Researcher: What is the target, and where does the binder sit?

Modeller: It is an HTH merR-type domain-containing protein. The binder, a nanobody, covers a mostly helical site where charged side chains mix with hydrophobic patches.

Researcher: The target sequence is: MTADRPLSDRLDDDDYPAYTMGRAAEMIGTTPGFLRALGEARLITPLRSEGGHRRYSRYQLRIAARARELVDQGTPVEAACRIVILEDQLEEAQRLNERYRSAAGNGDRAH

The starting nanobody is: EVQLVESGGGLVQAGESLRLSCAASGSSSSAYEFGWYRQPPGKQREGVAAIIGDRFTQYAESVKGRFAISKANAKNTVYLQMNSLRPEDTAVYYCKVKRGRGSYWGQGTQVTVSS

A model of the two together, with the target as the first chain:
């Protein structure tokens, strides 16, 4: 339970592993079994507490929620995981391209 | 690219209610986290409310019981119902959406609460 942290801190810390498997499943409207399936498919690798319990970050909750949405629309779990991985890679590539274009300083290249 | 447009801001008296809307255009059907933030005059922007998935909500302690975040999936729109408004709720309110590791902000809408 992380209720003692200010909301802004929790909203802005995407990588902090704050949520147990049970809490994560409740938050995104799914089951612990679904979250385990995402781990088996290597979409989400949660961190572990000293007691061995899986902990999920806020970023991982969004990834799992996207996968659940696809499965609910009829996409098989393995295909949903591949789609989410590709969406995440595309998002990151687009962000890198924007950074590269900004860092170049002169706008257009000759191409 | 996701475009966010807030609306519903304005001037109200303390104790009254106001409903903010944030419409996401150009966005995919990806599941998102939606959030409302506010920036009071002369202060840092702060988180007000968030919704993950369809129903999991979180609120800043200062607004619990007075504000409610909700989402209309068919319209790709998130709302902030603000009841029992107080002068300290005066701020520019921003909508934020997160997708994967990306974050996208709206332009903001002014809410002013007079005593």
């Amino acid at each position: 339970m992380t209720a003692d942290r200010p909301l802004s801190d929790r909203l802005d810390d995407d990588d902090y592993p704050a949520y147990t498997m049970g809490r994560a499943a409740e938050m995104i409207g799914t089951t612990p079994g679904f979250l385990r399936a995402l781990g088996e498919a290597r979409l989400i690798t949660p961190l572990r507490s000293e007691g061995g319990h899986r902990r999920y970050s806020r970023y991982q909750l969004r990834i799992a929620a996207r996968a659940r949405e696809l499965v609910d629309q009829g996409t098989p779990v393995e295909a949903a995981c591949r789609i989410v991985i590709l969406e995440d890679q595309l998002e990151e590539a687009q962000r890198l391209n924007e950074r590269y274009r900004s860092a170049a300083g002169n706008g257009d290249r000759a191409h | 690219e996701v475009q966010l447009v807030e609306s519903g801001g304005g001037l109200v008296q303390a104790g009254e209610s106001l409903r903010l809307s944030c419409a996401a255009s150009g966005s995919s059907s990806s599941a998102y986290e939606f959030g409302w933030y506010r920036q009071p005059p002369g202060k840092q922007r702060e988180g007000v409310a968030a919704i993950i998935g369809d129903r999991f909500t979180q609120y800043a302690e200062s607004v619990k019981g007075r504000f409610a975040i909700s989402k209309a999936n068919a319209k790709n729109t998130v709302y902030l119902q603000m009841n029992s408004l107080r002068p300290e709720d005066t701020a520019v309110y921003y909508c934020k959406v997160k997708r994967g590791r990306g974050s996208y902000w709206g332009q903001g809408t002014q809410v002013t609460v007079s005593s």

How should I read the results?

Modeller: The structures and binding effects, however believable, are computed rather than measured. Numbering runs sequentially along each chain, without an antibody scheme. Each trial makes swaps in the reference, the best nanobody so far, and is compared with it.

Researcher: What does F56Y/Y59Q/R99S/R101G do, across CDR2 and CDR3?

Modeller: Predicted affinity decreases sharply. The variant has no reliable pose, so its contacts are unknown. Removing the arginines that pair with target E91 and D15 may contribute, but no swap is isolated.

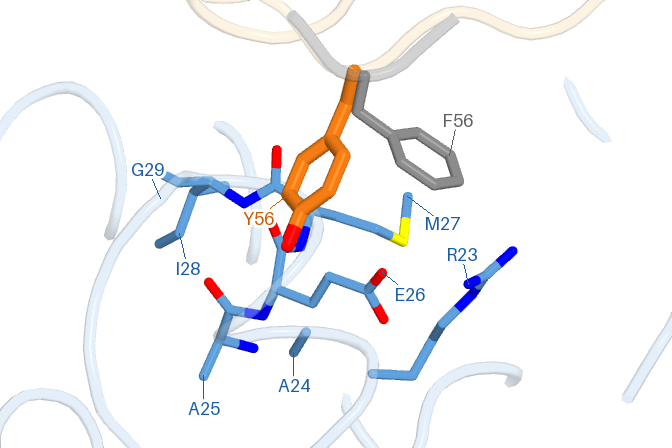
F56Y laid onto the reference pose near target R23 and M27, with the old side chain gray, the new orange and the target blue. Only one of the repeated predictions is pictured each time, with dashes for its possible hydrogen bonds; the text goes by what most predictions agree on, which may be fewer bonds.

Researcher: And A31L/R99G/G100R/Y104T, in CDR1 and CDR3?

Modeller: Predicted affinity is about unchanged, and the reference stays. In a shifted pose, L31 rests against target I63, R66 and D88, and R100 against target Y59. The salt bridge to target E91 and some packing on L11 and M27 disappear, so gains may offset losses.

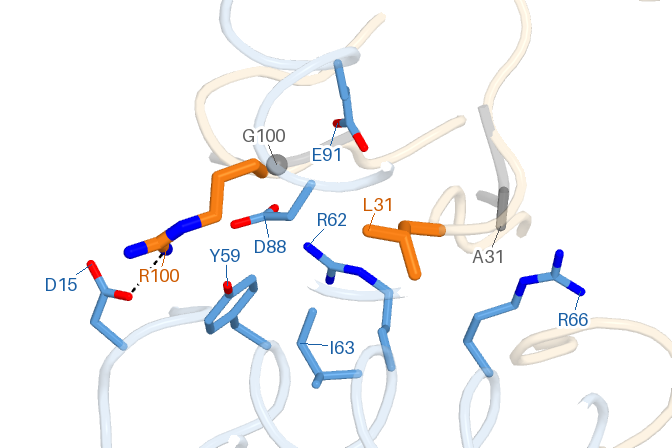
A31L and G100R near target Y59, I63 and R66, with the old binder laid onto the new pose.

Researcher: What about A31I/E33D/A50E/D54Y, in CDR1 and CDR2?

Modeller: It is expected to be a weaker binder. D33 keeps salt bridges to target R58 and R62, and E50 adds one to R58. But the pose moves, position 50 leaves target L11, and hydrogen bonds to target S8 and R58 go. The added charge pair apparently cannot compensate.

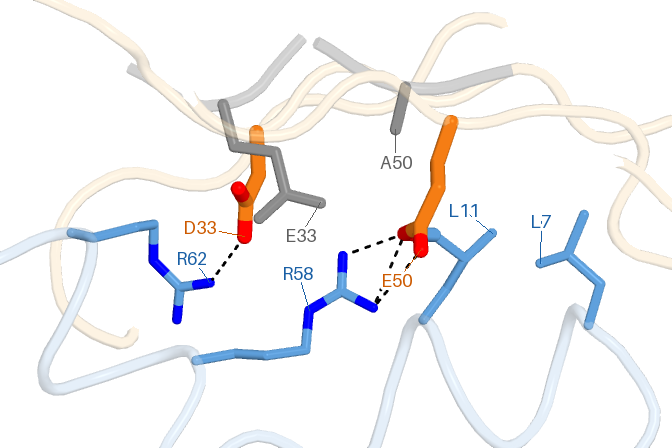
E33D and A50E near target L7, L11, R58 and R62.

Researcher: How does A31S fare, alone in CDR1?

Modeller: Predicted affinity increases, making this the reference. Where alanine only grazes the target, serine nestles against its A65 and R66, and binder S29 and S30 gain hydrogen bonds to target E69. A small polar residue seems to seat the loop against this helix.

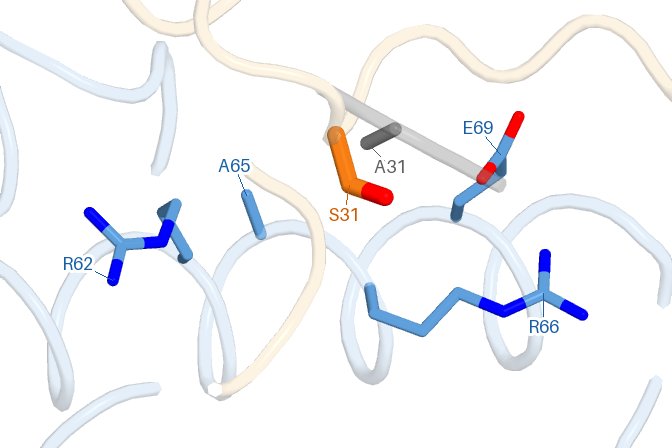
A31S near target A65, R66 and E69.

Researcher: And S29K, in the same loop?

Modeller: It is less likely to bind, by the model. Lysine finds no lasting partner, and the hydrogen bonds from binder positions 29 and 30 to target E69 vanish. Despite that glutamate's negative charge, a short hydroxyl appears to suit it better than a long, positive side chain.

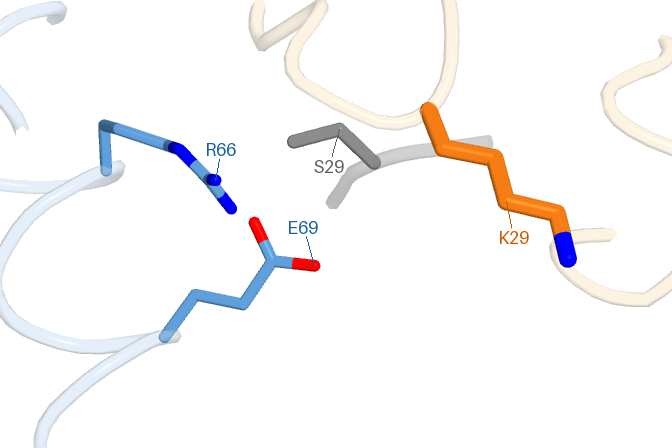
S29K near target R66 and E69.

Researcher: What comes of Y59W/K98Y/R101H/G102S, in CDR2 and CDR3?

Modeller: A much weaker binder is expected. Y98 and H101 still lie against target R62 and Y59, but the salt bridges to target D14 and D15 are gone. The pose shifts and CDR1 releases target E69. This suggests the target's acidic loop needs positive partners.

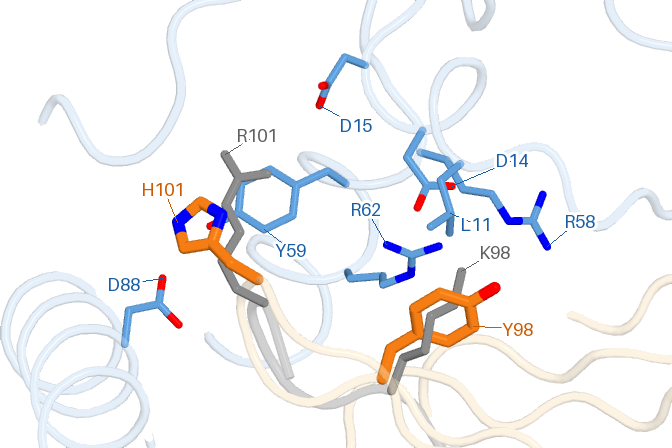
K98Y and R101H near target D14, D15, Y59 and R62.

Researcher: What about G102E in CDR3?

Modeller: Predicted affinity decreases. Glycine makes little contact, whereas glutamate pairs with target R95 but also approaches target E92. That repulsion, with the loss of binder S30's hydrogen bond to target E69, may outweigh the salt bridge.

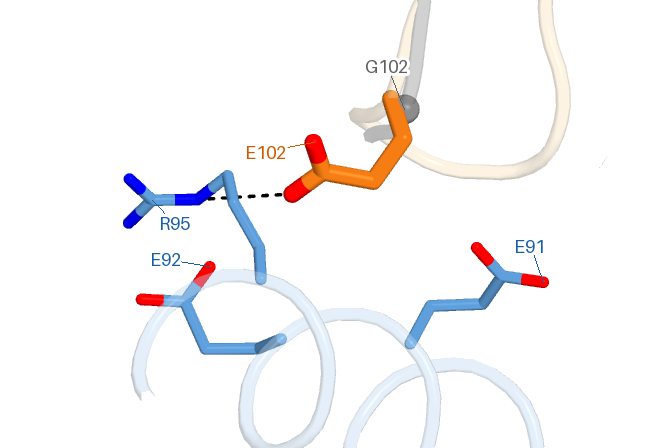
G102E near target E91, E92 and R95.

Researcher: And Y59L in CDR2?

Modeller: By the model, it is about as likely to bind, so the reference stands. Both side chains merely brush target L7, which probably leaves little to gain or lose.

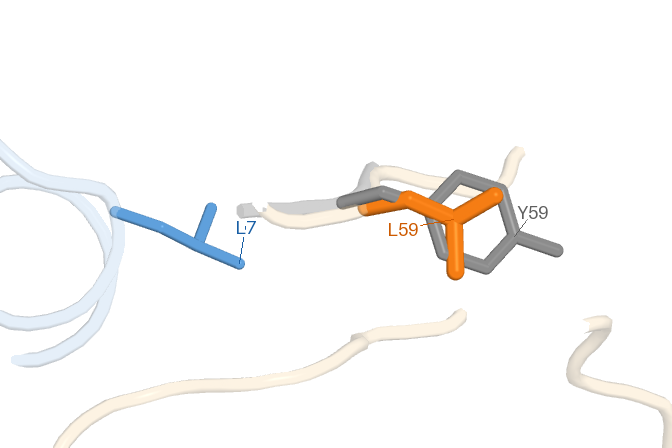
Y59L beside target L7.

Researcher: How about S29L/S31A/I52L/G102A, spanning all three CDRs?

Modeller: This is expected to be a weaker binder. L52 keeps target L61 while trading M27 for R62, and A102 meets target E91. However, CDR1 loses its hold on target A65, R66 and E69. The earlier single swaps point to the missing serines as the likely cost.

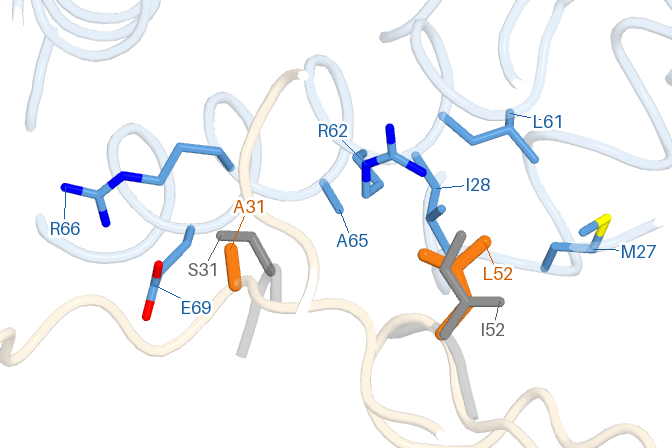
I52L and S31A near target M27, L61, A65 and R66.

Researcher: What does E33L/A50Y/Y59F/K96Q do, in CDR1, CDR2 and the framework?

Modeller: It is far less likely to bind, by the model, and no dependable pose emerges. The swaps remove charges that pair with target R58, R62 and D12, and put a large ring where alanine meets target L11. Any of these could matter.

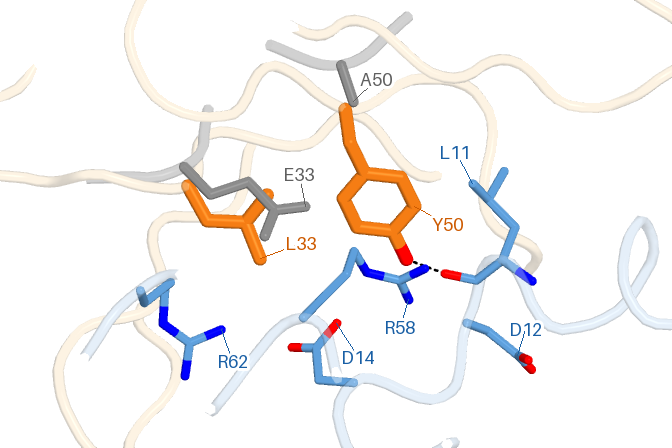
E33L and A50Y near target L11, R58 and R62.

Researcher: And F56L alone, in CDR2?

Modeller: Predicted affinity decreases greatly. Phenylalanine spans target R23 and M27, while leucine reaches only M27, and binder I52 comes off target L61. Reaching R23 may be important, though the contact changes look modest for so large a drop.

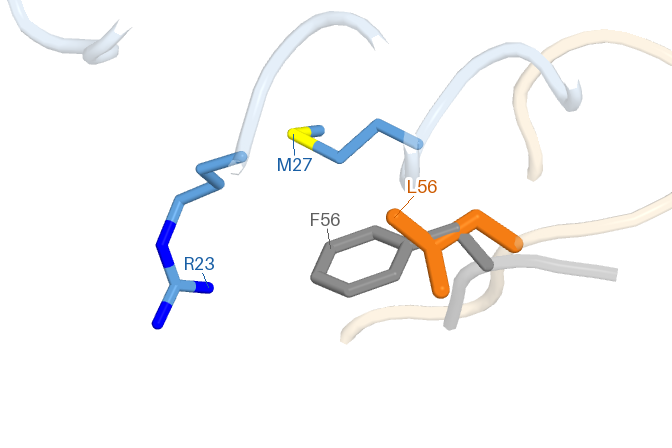
F56L beside target R23 and M27.

Researcher: What about G53L/F56M/G100E/R101P, in CDR2 and CDR3?

Modeller: It is expected to be a far weaker binder. It cannot be placed with confidence, so explanations are tentative. Proline removes the charge that pairs with target D15, and replacing G100 could distort the backbone that hydrogen-bonds to target R62.

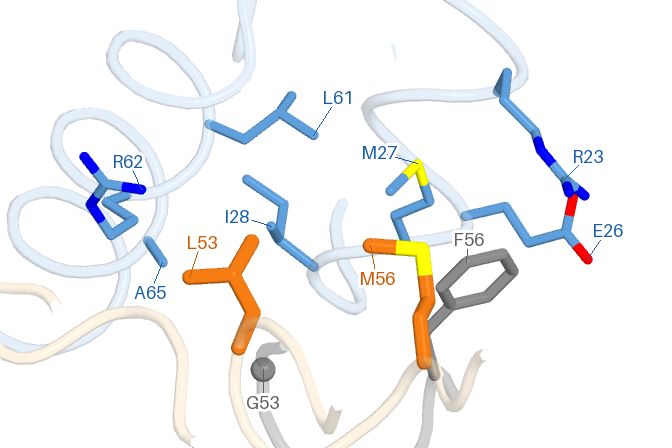
F56M and G53L laid onto the reference pose near target R23, M27 and L61.

Researcher: How does S30Y/F56Y/K96H/R101G fare, across the CDRs and framework?

Modeller: Predicted affinity decreases steeply. Y30 reaches target R66 and E87, and Y56 hydrogen-bonds to target R23. Yet the salt bridges to target D12 and D15 disappear, and binder S29 and S31 lose their contacts as the pose moves. Losing R101 is again a suspect, though not isolated.

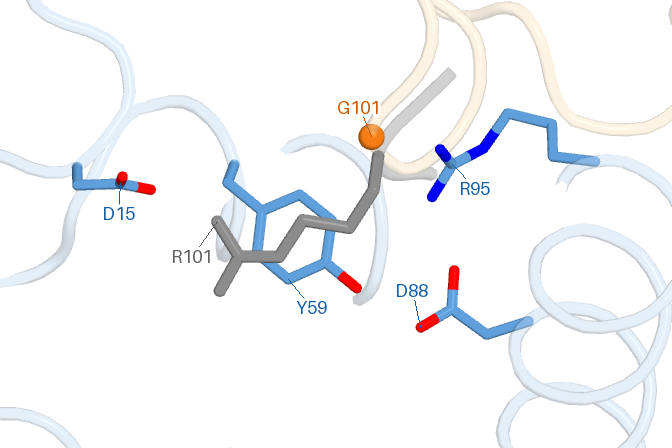
R101G near target D15, Y59 and D88.

Researcher: And S28N/F56Y/Q58E/G102A, across the three CDRs?

Modeller: This is expected to be a stronger binder, and it becomes the reference. E58 replaces a hydrogen bond to target R58 with salt bridges to target R10 and R58, and leans on L7. Y56 hydrogen-bonds to target R23 while keeping M27, A102 settles against target E91, and N28 only skims target E69. Binder Y37 and K96 lose target D12. An acid between two arginines is a plausible gain, but the credit belongs to the set.

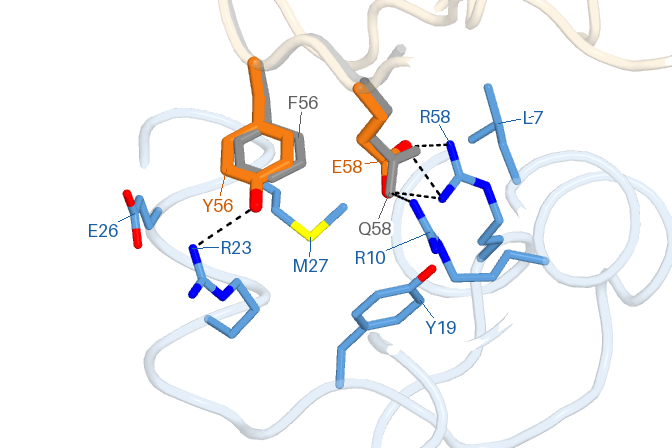
Q58E and F56Y near target R10, R23, M27 and R58.

Researcher: What does S31E do in CDR1?

Modeller: The design is less likely to bind, by the model. Glutamate gives up serine's fit against target A65 and R66, and binder I52 loses target M27. It forms no steady pair with R66, so fit seems to count for more than charge here.

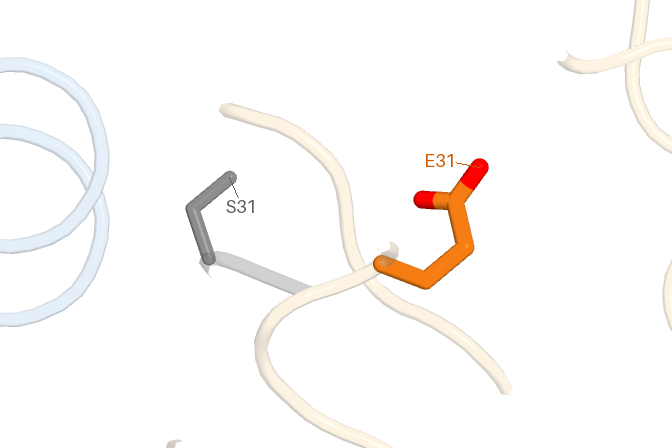
S31E, with the old binder laid onto the new pose and no target residue close enough to draw.

Researcher: And Y56N in CDR2?

Modeller: Predicted affinity holds about level, and the reference keeps tyrosine. Asparagine preserves the hydrogen bond to target R23 and the contact with M27, although binder E58 slips off target L7. A ring thus seems unnecessary if the side chain engages both R23 and M27, which leucine does not.

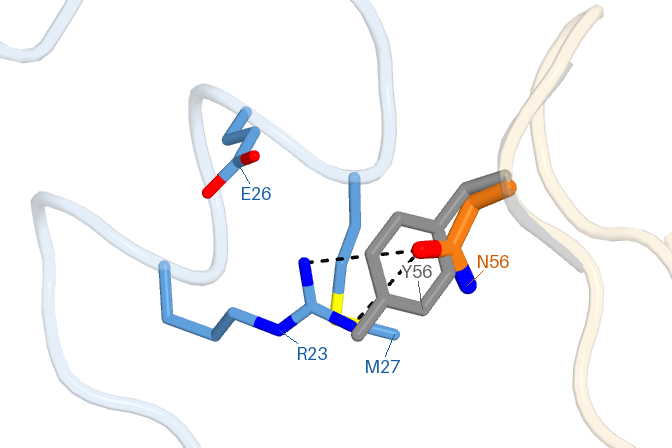
Y56N near target R23, E26 and M27.

Researcher: What about N28Q in CDR1?

Modeller: An equally strong binder is expected, roughly, so the reference stays. Asparagine hardly reaches target E69 and glutamine has no stable contact, suggesting a peripheral position.

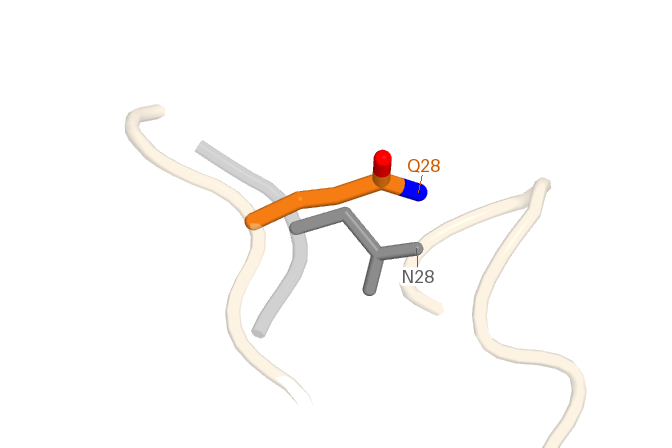
N28Q, with no target residue close enough to draw.

Researcher: Which design comes out best overall?

Modeller: The one carrying S28N/A31S/F56Y/Q58E/G102A. It is expected to be a much stronger binder than the start, and its interface is confidently predicted.

Its sequence is: EVQLVESGGGLVQAGESLRLSCAASGSNSSSYEFGWYRQPPGKQREGVAAIIGDRYTEYAESVKGRFAISKANAKNTVYLQMNSLRPEDTAVYYCKVKRGRASYWGQGTQVTVSS

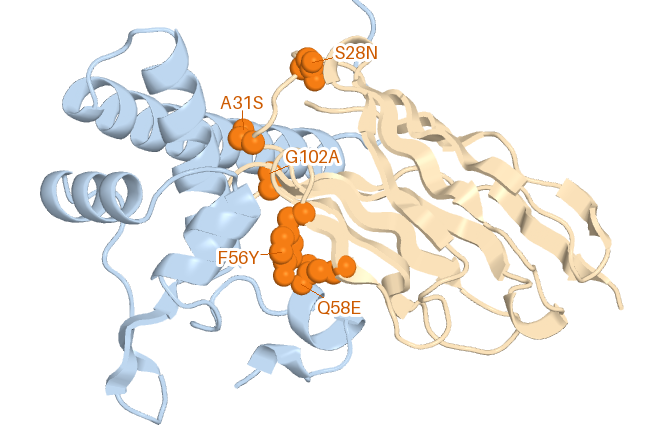
The final complex, with the target pale blue, the binder pale orange and side chains that differ from the start as orange spheres.

Researcher: So what does this target want from a binder?

Modeller: The predictions favor matched charges: binder E33 and E58 facing target R10, R58 and R62, and binder K98, R99 and R101 facing target D14, E91 and D15, respectively. That evidence comes from combined swaps. Single swaps favor serines at binder positions 29 and 31, against target A65, R66 and E69, and a residue at 56, such as tyrosine or asparagine, that reaches both target R23 and M27. Binder Y37, A50 and I52 provide hydrophobic cover for target L11, M27 and L61.

The predictions argue against lysine at binder position 29, glutamate at 31 or 102, leucine at 56, and stripping positive charge from CDR3. A new salt bridge seems not to be enough when the surrounding contacts are disturbed.